The target is a DUF3168 domain-containing protein from Budvicia aquatica.

Target sequence: MIELQVKAELEKLTGLEVYPLSRPDDINECIVYIPISDPAVETGFVRTGLVALRLQVDFYCIDYEEARAHDRAVWNAWKNITHGKIGAKSVQYVTRGGKIERRYSDASPSGIFCISRDFIIYHDEDSE

Starting minibinder sequence: DNRLRIRLEREDGRVLLASVFPNGKVIVYLMYLDEEPVETMEMTAEELIEYLRENRKNLIGVSDEEFEEILRRVREFVAAN

Predicted complex (target, then binder):
């Protein structure tokens, strides 16, 4: 399952713990990933065998510069993938979507910054 | 939350951000503040110490005394965990 490979890769690139769907209550610094959609990619009447996984990645940090560094580090690792891999899974190509930056003022003296980034990961459909 | 954070400026205009984790794993980013490219390195705390020593002449805004203090803090942080 490609989401588990993405989780491990995000942990490798940042050193942060990575969680699905939501941030644990007592964790101020982590990454959260949220699968949004995964349509099959078709060209005319031909199935390509590719899936376009749209994944929201939230970077939670107590330091804004660091949060931005994580987002950039992940993109720099993935932007040059062409017929490569994320972990053990074949990945043909990754694109980067929009970004939202937020600050939550009540979680620590400086607050918590969150940068939410969409990545679209084009990967091979799992076979039997 | 429990990690040692190090920020150093380089003569070439890049910032070095290092995160030292309790288990001795280190993630280093080299980046320009106003540009997208980021170079990422994974290493051990001992490798970080050697890397910083090898690159000492390329670091600005830090005295030799402050530099040695940073290395000492890395060693102490890992030894405490």
């Amino acid at each position: 399952m490609i989401e588990l490979q993405v989780k491990a890769e995000l942990e490798k690139l940042t050193g942060l713990e990575v969680y699905p769907l939501s941030r644990p209550d007592d964790i101020n610094e982590c990454i959260v990933y949220i699968p949004i959609s995964d349509p099959a990619v078709e060209t005319g009447f031909v199935r390509t065998g590719l899936v376009a996984l749209r994944l929201q990645v939230d970077f939670y940090c107590i330091d804004y510069e660091e949060a931005r560094a994580h987002d950039r580090a992940v993109w720099n690792a993935w932007k040059n993938i062409t017929h490569g891999k994320i972990g053990a899974k074949s990945v043909q190509y990754v694109t980067r979507g929009g970004k939202i930056e937020r600050r939550y003022s009540d979680a620590s003296p400086s607050g918590i910054f969150c940068i939410s980034r969409d990545f679209i990961i084009y990967h091979d459909e799992d076979s039997e | 939350d429990n990690r040692l954070r190090i920020r150093l400026e380089r003569e070439d205009g890049r910032v070095l951000l290092a995160s030292v984790f309790p288990n001795g794993k280190v993630i280093v980013y080299l980046m320009y503040l106003d540009e997208e490219p980021v170079e990422t390195m994974e290493m051990t705390a001992e490798e970080l110490i050697e890397y910083l020593r090898e690159n000492r002449k390329n670091l600005i805004g830090v005295s030799d005394e402050e530099f040695e203090e940073i290395l000492r803090r890395v060693r102490e942080f890992v030894a405490a965990n």

All structures and binding outcomes here are predictions from modelled interfaces, not measurements.

Q: What happens when the binder receives R7Q in its first strand and Y32K in a loop?

A: The modelled interaction gets much weaker, so the starting design remains the current lead. R7 forms a salt bridge with the target's E65, which neutral glutamine cannot reproduce, while Y32 hydrogen-bonds to the target's R72 through its backbone. The variant has no reliable pose, and neither substitution can be singled out.

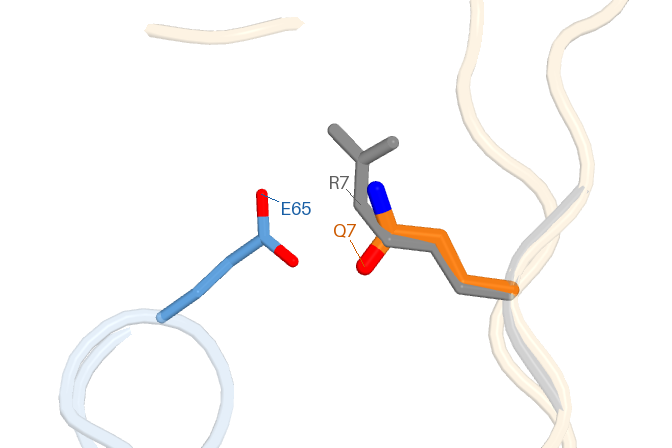
R7Q near the target's E65, with the variant laid onto the earlier pose (old side chain gray, new orange, target residues blue). Here and below, any dashes link polar atoms that lie close in one sampled model; the discussion ignores those that don't recur across predictions.

Q: How does the binder fare with Y29W in its third strand and E36K in a loop?

A: By the model, it is far less likely to bind. Y29 packs against the target's A69, H70 and A73 and hydrogen-bonds to H70 and the L13 backbone, while E36 pairs with the target's R96. Tryptophan lacks the hydroxyl, and lysine reverses the charge. Either could matter, but the model cannot place this variant with confidence.

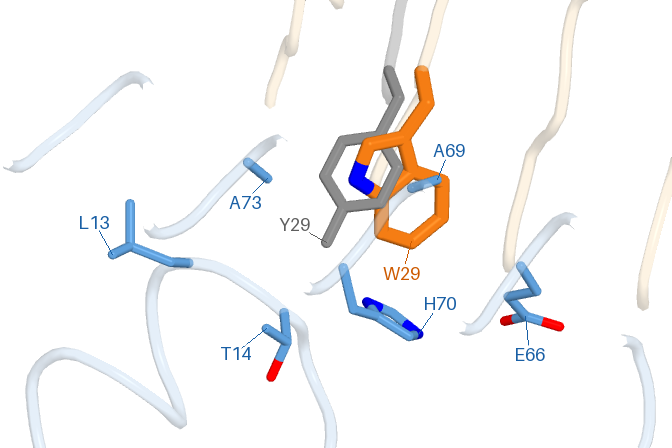
Y29W beside the target's L13, A69, H70 and A73.

Q: What about the neighboring loop substitutions E36D and P37D?

A: The modelled interaction gets stronger, and this variant becomes the current lead. D36 keeps the salt bridge to the target's R96. Where P37 only grazed the target's R72 and N76, D37 pairs with its K79. Acidic side chains seem to suit this basic patch, though the two substitutions share the credit.

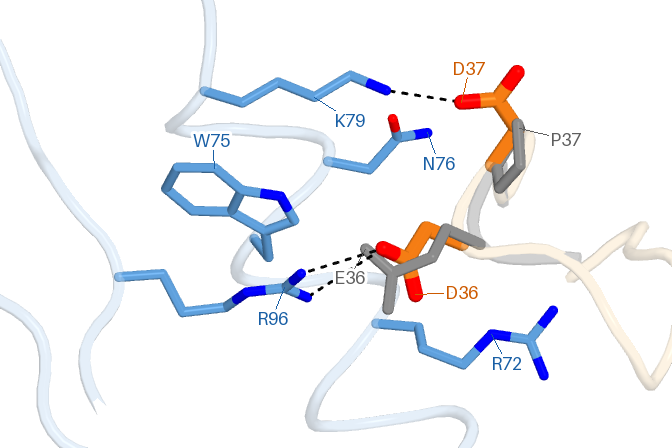
E36D and P37D with the target's R72, N76, K79 and R96.

Q: What does S19L do in the binder's second strand?

A: It strengthens the predicted interaction and is carried forward. Serine hardly reaches the target's E66, whereas leucine packs against it, probably using the nonpolar stem that even a charged glutamate offers. The binder's R5 and I27 also gain packing, on the target's D63 and T14 respectively.

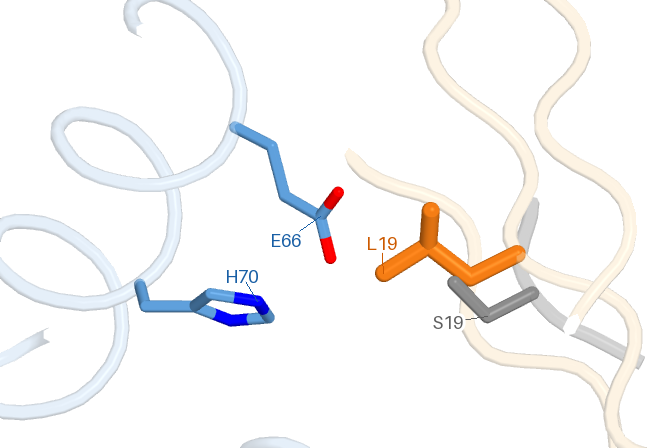
S19L next to the target's E66 and H70.

Q: And R3A, in the loop near the binder's N-terminus?

A: The variant is much less likely to bind, by the model. R3 forms salt bridges with the target's E29 and E66, and alanine has neither the charge nor the reach. No dependable pose emerges. Since this substitution comes alone, a positive charge here looks important.

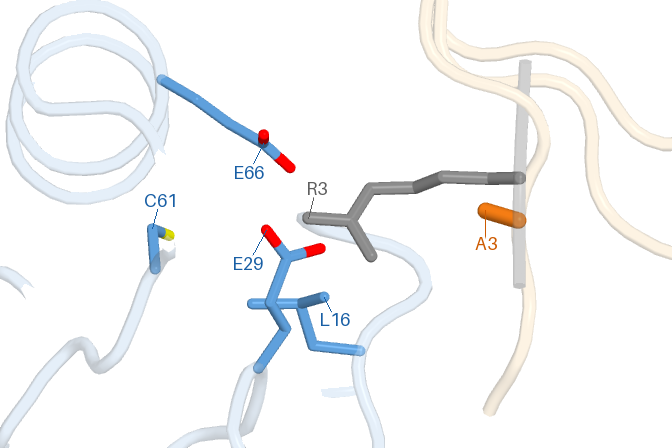
R3A near the target's E29 and E66.

Q: Suppose R3N is combined with the loop substitution L33W?

A: The modelled interaction weakens sharply. N3 only brushes the target's E29 and E66, giving up the salt bridges. W33 extends leucine's packing on the target's E65 to Y64 and R68, while the binder's I27 loses its packing on T14. The missing charge is a plausible cause, given R3A, but tryptophan's own effect is unknown.

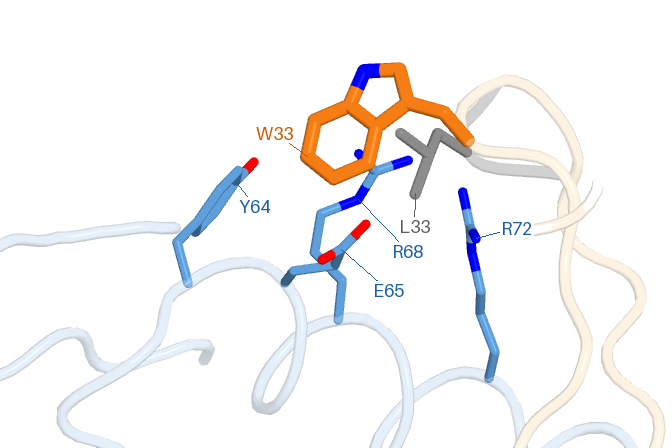
L33W against the target's Y64, E65, R68 and R72.

Q: What follows from K25W and Y29L, both in the third strand?

A: Binding becomes far less likely in the model. In the current lead, K25 hydrogen-bonds to the backbone of the target's K12, and Y29 lies between the target's L13 and H70. The replacements remove lysine's amine and tyrosine's hydroxylated ring. With no trustworthy pose, their effects cannot be separated.

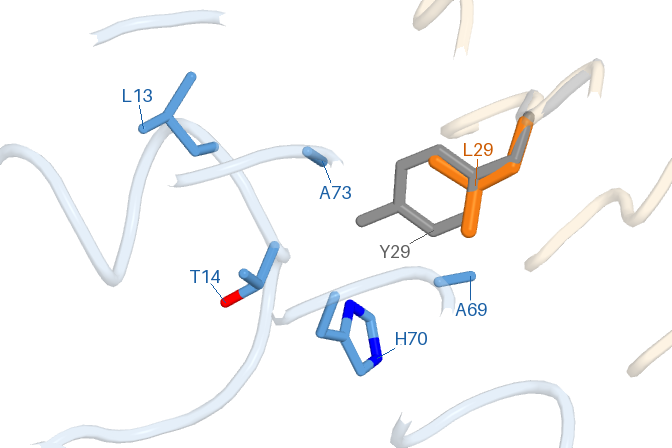
Y29L, laid onto the earlier pose, near the target's L13, A69, H70 and A73.

Q: How does I27Y, on the same strand, compare with the current lead?

A: Its modelled interaction is weaker. Isoleucine packs on the target's T14. Tyrosine spreads across L13, T14 and G15 and hydrogen-bonds to the K12 and G15 backbone. However, the binder's K25 and Y29 lose their hydrogen bonds to that stretch of backbone, and its V38 leaves the target's A73. The larger ring seems to make contacts at its neighbors' expense.

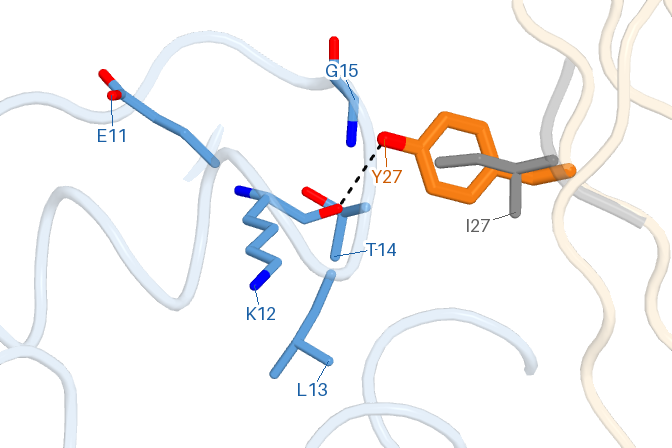
I27Y along the target's E11 to G15.

Q: What comes of pairing R7S with the loop substitution E35A?

A: This variant is less likely to bind, by the model. Serine has a hydrogen bond to the target's E65 where arginine had packing and a salt bridge, and the binder's Y29 loses its bond to the target's L13. A35 keeps the backbone hydrogen bond to the target's R72, so position 7 is the likelier cause, though it is not isolated.

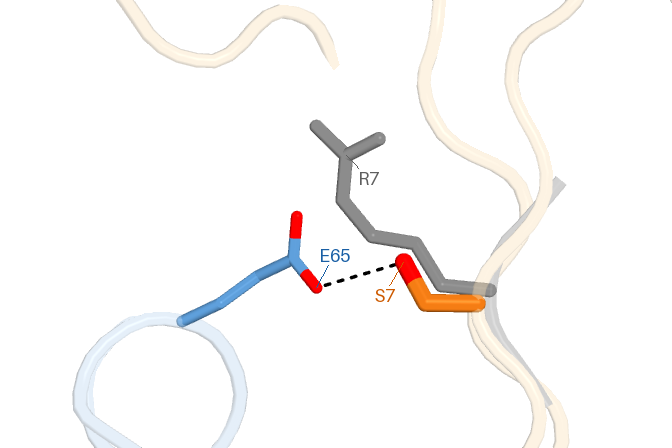
R7S facing the target's E65.

Q: What if the binder takes L19Y together with E35D?

A: The predicted interaction gets much weaker. Y19 still packs on the target's E66, and D35 retains the backbone bond to its R72. Elsewhere, the binder's L17 shifts from the target's E66 to E65, R5 stops packing on D63, and L33 leaves E65. Tyrosine may crowd this area, but the contacts do not clearly explain so large a drop.

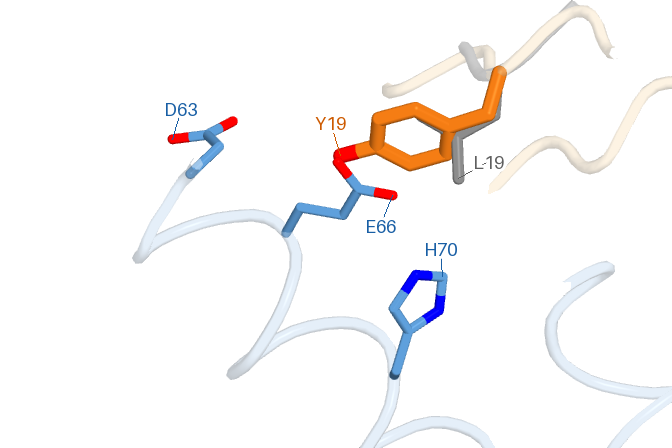
L19Y among the target's D63, E66 and H70.

Q: Where do R7N and D37Q leave the design?

A: They leave it far less likely to bind, according to the model. N7 hydrogen-bonds to the target's E65 without arginine's packing or salt bridge. Q37 loses the pairing with the target's K79, and the binder's Y29 again lets go of the target's L13. Neutral amides appear to be poor stand-ins for charges at one or both positions.

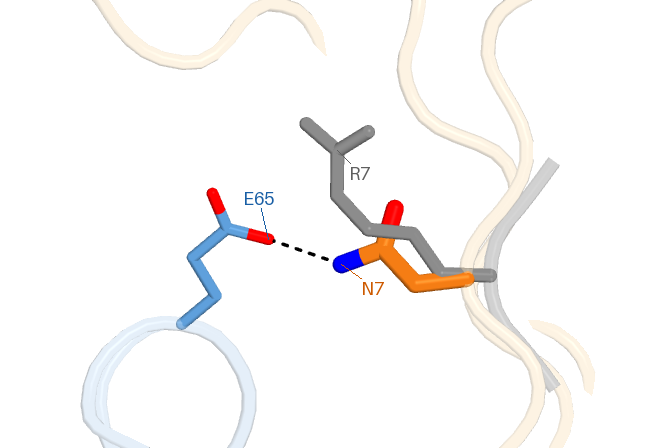
R7N opposite the target's E65.

Q: What is the effect of L19I with L33Q?

A: The modelled interaction weakens. I19 packs on the target's E66 as leucine does. Q33 makes only glancing contact, losing L33's packing on the target's E65 and its backbone bond to R72. That suggests a preference for a nonpolar residue at 33, although isoleucine's different branching may contribute.

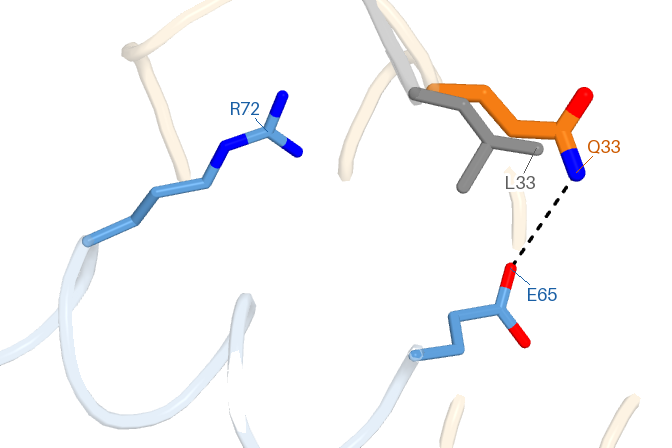
L33Q near the target's E65 and R72.

Q: How does the binder respond to R3K?

A: It is more likely to bind, by the model, and the variant becomes the current lead. Lysine keeps the salt bridges to the target's E29 and E66, supporting the idea that position 3 needs a positive charge. The only other contact change is that the binder's I27 stops packing on the target's T14, so the contacts leave the gain unexplained.

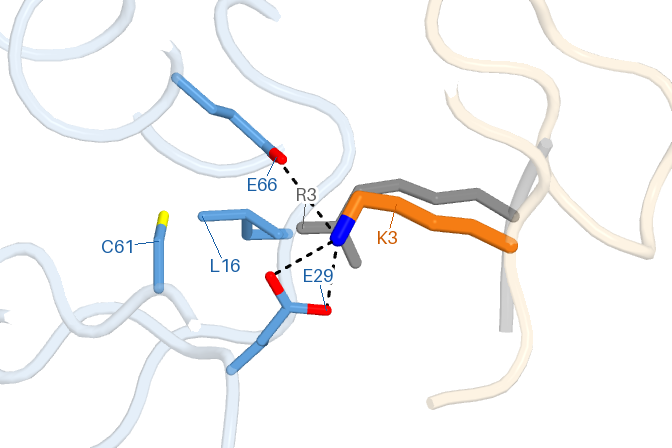
R3K with the target's E29 and E66.

Q: What does R5L do in the first strand?

A: It greatly weakens the modelled interaction. Leucine preserves packing on the target's D63 but loses arginine's salt bridges to D63 and E65. The binder's R7 picks up a salt bridge to D63, apparently without making up the loss. This acidic patch seems to need charge at position 5 as well as packing.

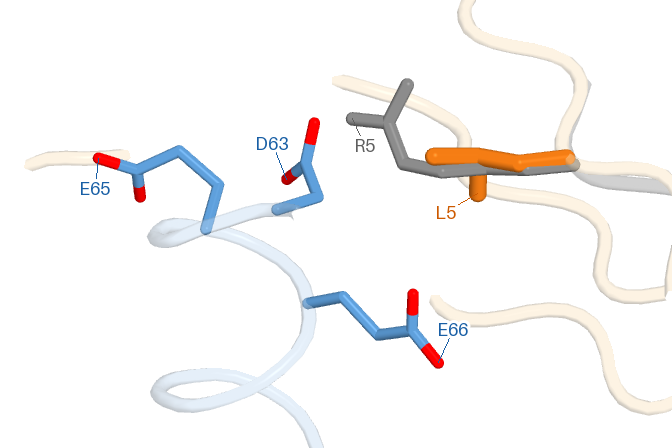
R5L beside the target's D63, E65 and E66.

Q: What happens with Y29L on its own?

A: Predicted binding falls steeply. Leucine scarcely meets the target's A69, H70 and A73 and cannot make tyrosine's hydrogen bonds to L13 and H70. The binder's L33 and D36 also lose backbone bonds to the target's R72 and N76, respectively. Y29L could therefore account for the earlier result with K25W.

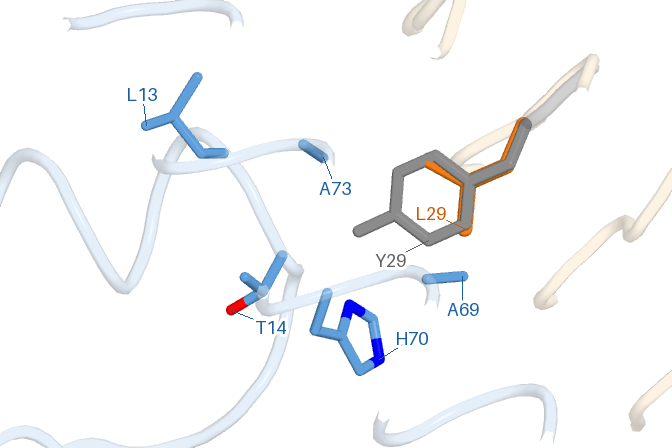
Y29L near the target's L13, A69, H70 and A73.

Q: And Y29T combined with D36Y?

A: The modelled interaction is much weaker. T29 retains only the packing on the target's A69, its hydroxyl probably sitting too close to the strand to reach tyrosine's partners. Y36 gives up the salt bridge to the target's R96, and its backbone bonds to R72 instead of N76. Both substitutions may contribute.

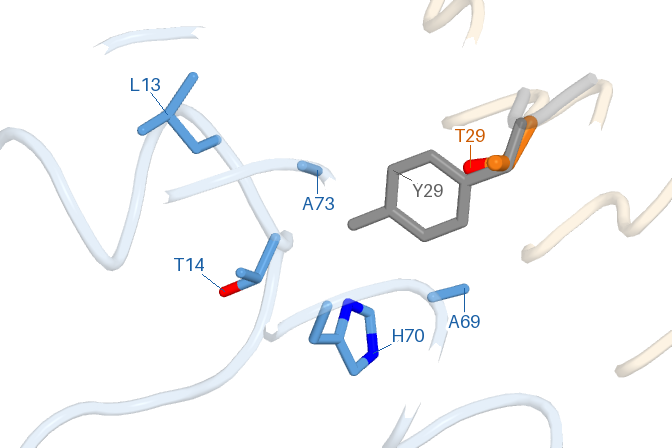
Y29T near the target's L13, A69, H70 and A73.

Q: What does E35Q change?

A: The predicted interaction stays about the same, and the current lead is kept. Q35 makes the same backbone hydrogen bond to the target's R72 as glutamate. Because that bond uses the main chain, the side-chain charge appears dispensable.

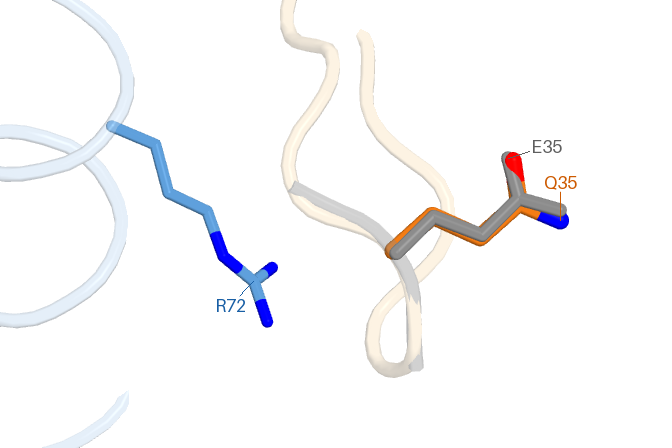
E35Q beside the target's R72.

Q: How does M31F play out in the third strand?

A: By the model, the variant is about as likely to bind as the current lead, and it is not carried forward. Phenylalanine keeps methionine's packing on the target's E65 and A69 and adds R72, while the binder's L33 loses its packing on E65. The gain and loss may cancel.

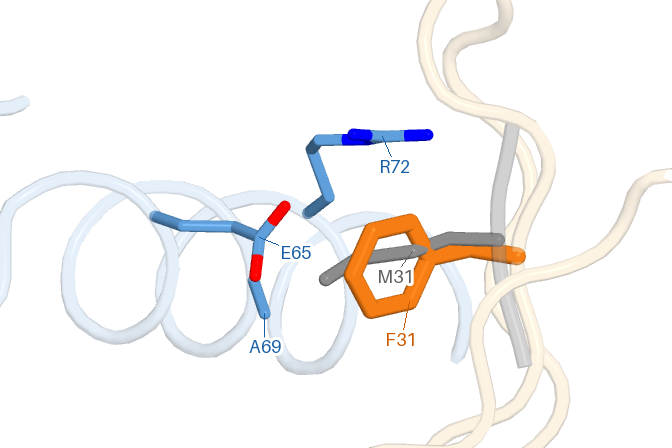
M31F against the target's E65, A69 and R72.

The best design overall carries R3K, S19L, E36D and P37D, and its modelled interaction is far stronger than the starting design's.

Final sequence: DNKLRIRLEREDGRVLLALVFPNGKVIVYLMYLDEDDVETMEMTAEELIEYLRENRKNLIGVSDEEFEEILRRVREFVAAN

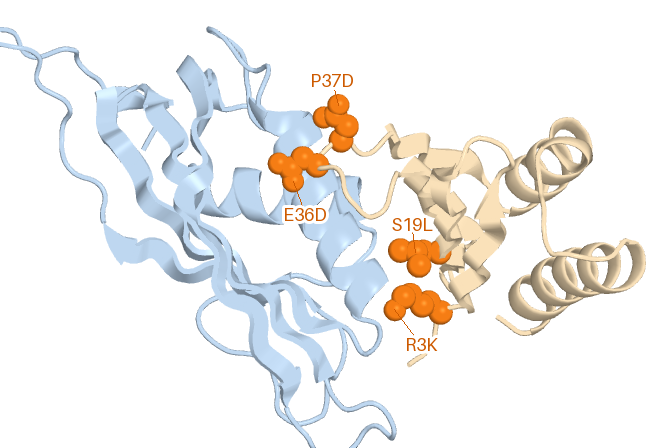
The final complex, with the target pale blue, the binder pale orange and the side chains that differ from the start as orange spheres.

For this target, the predictions favor a binder with two oppositely charged regions. Basic residues at binder positions 3, 5 and probably 7 meet the target's acidic E29, D63, E65 and E66, with lysine preferred at 3. Aspartates at 36 and 37, favored as a pair, meet the target's R96 and K79.

Between these regions, the model favors tyrosine at binder position 29, whose ring packs against the target's helix while its hydroxyl hydrogen-bonds. Leucine suits 19, a nonpolar residue probably suits 33, and 31 accepts methionine or phenylalanine. Position 35 works through its backbone and tolerates glutamine. The predictions argue against removing the paired charges, shortening Y29, or placing a bulky tyrosine at 27, where new contacts come at the cost of existing ones.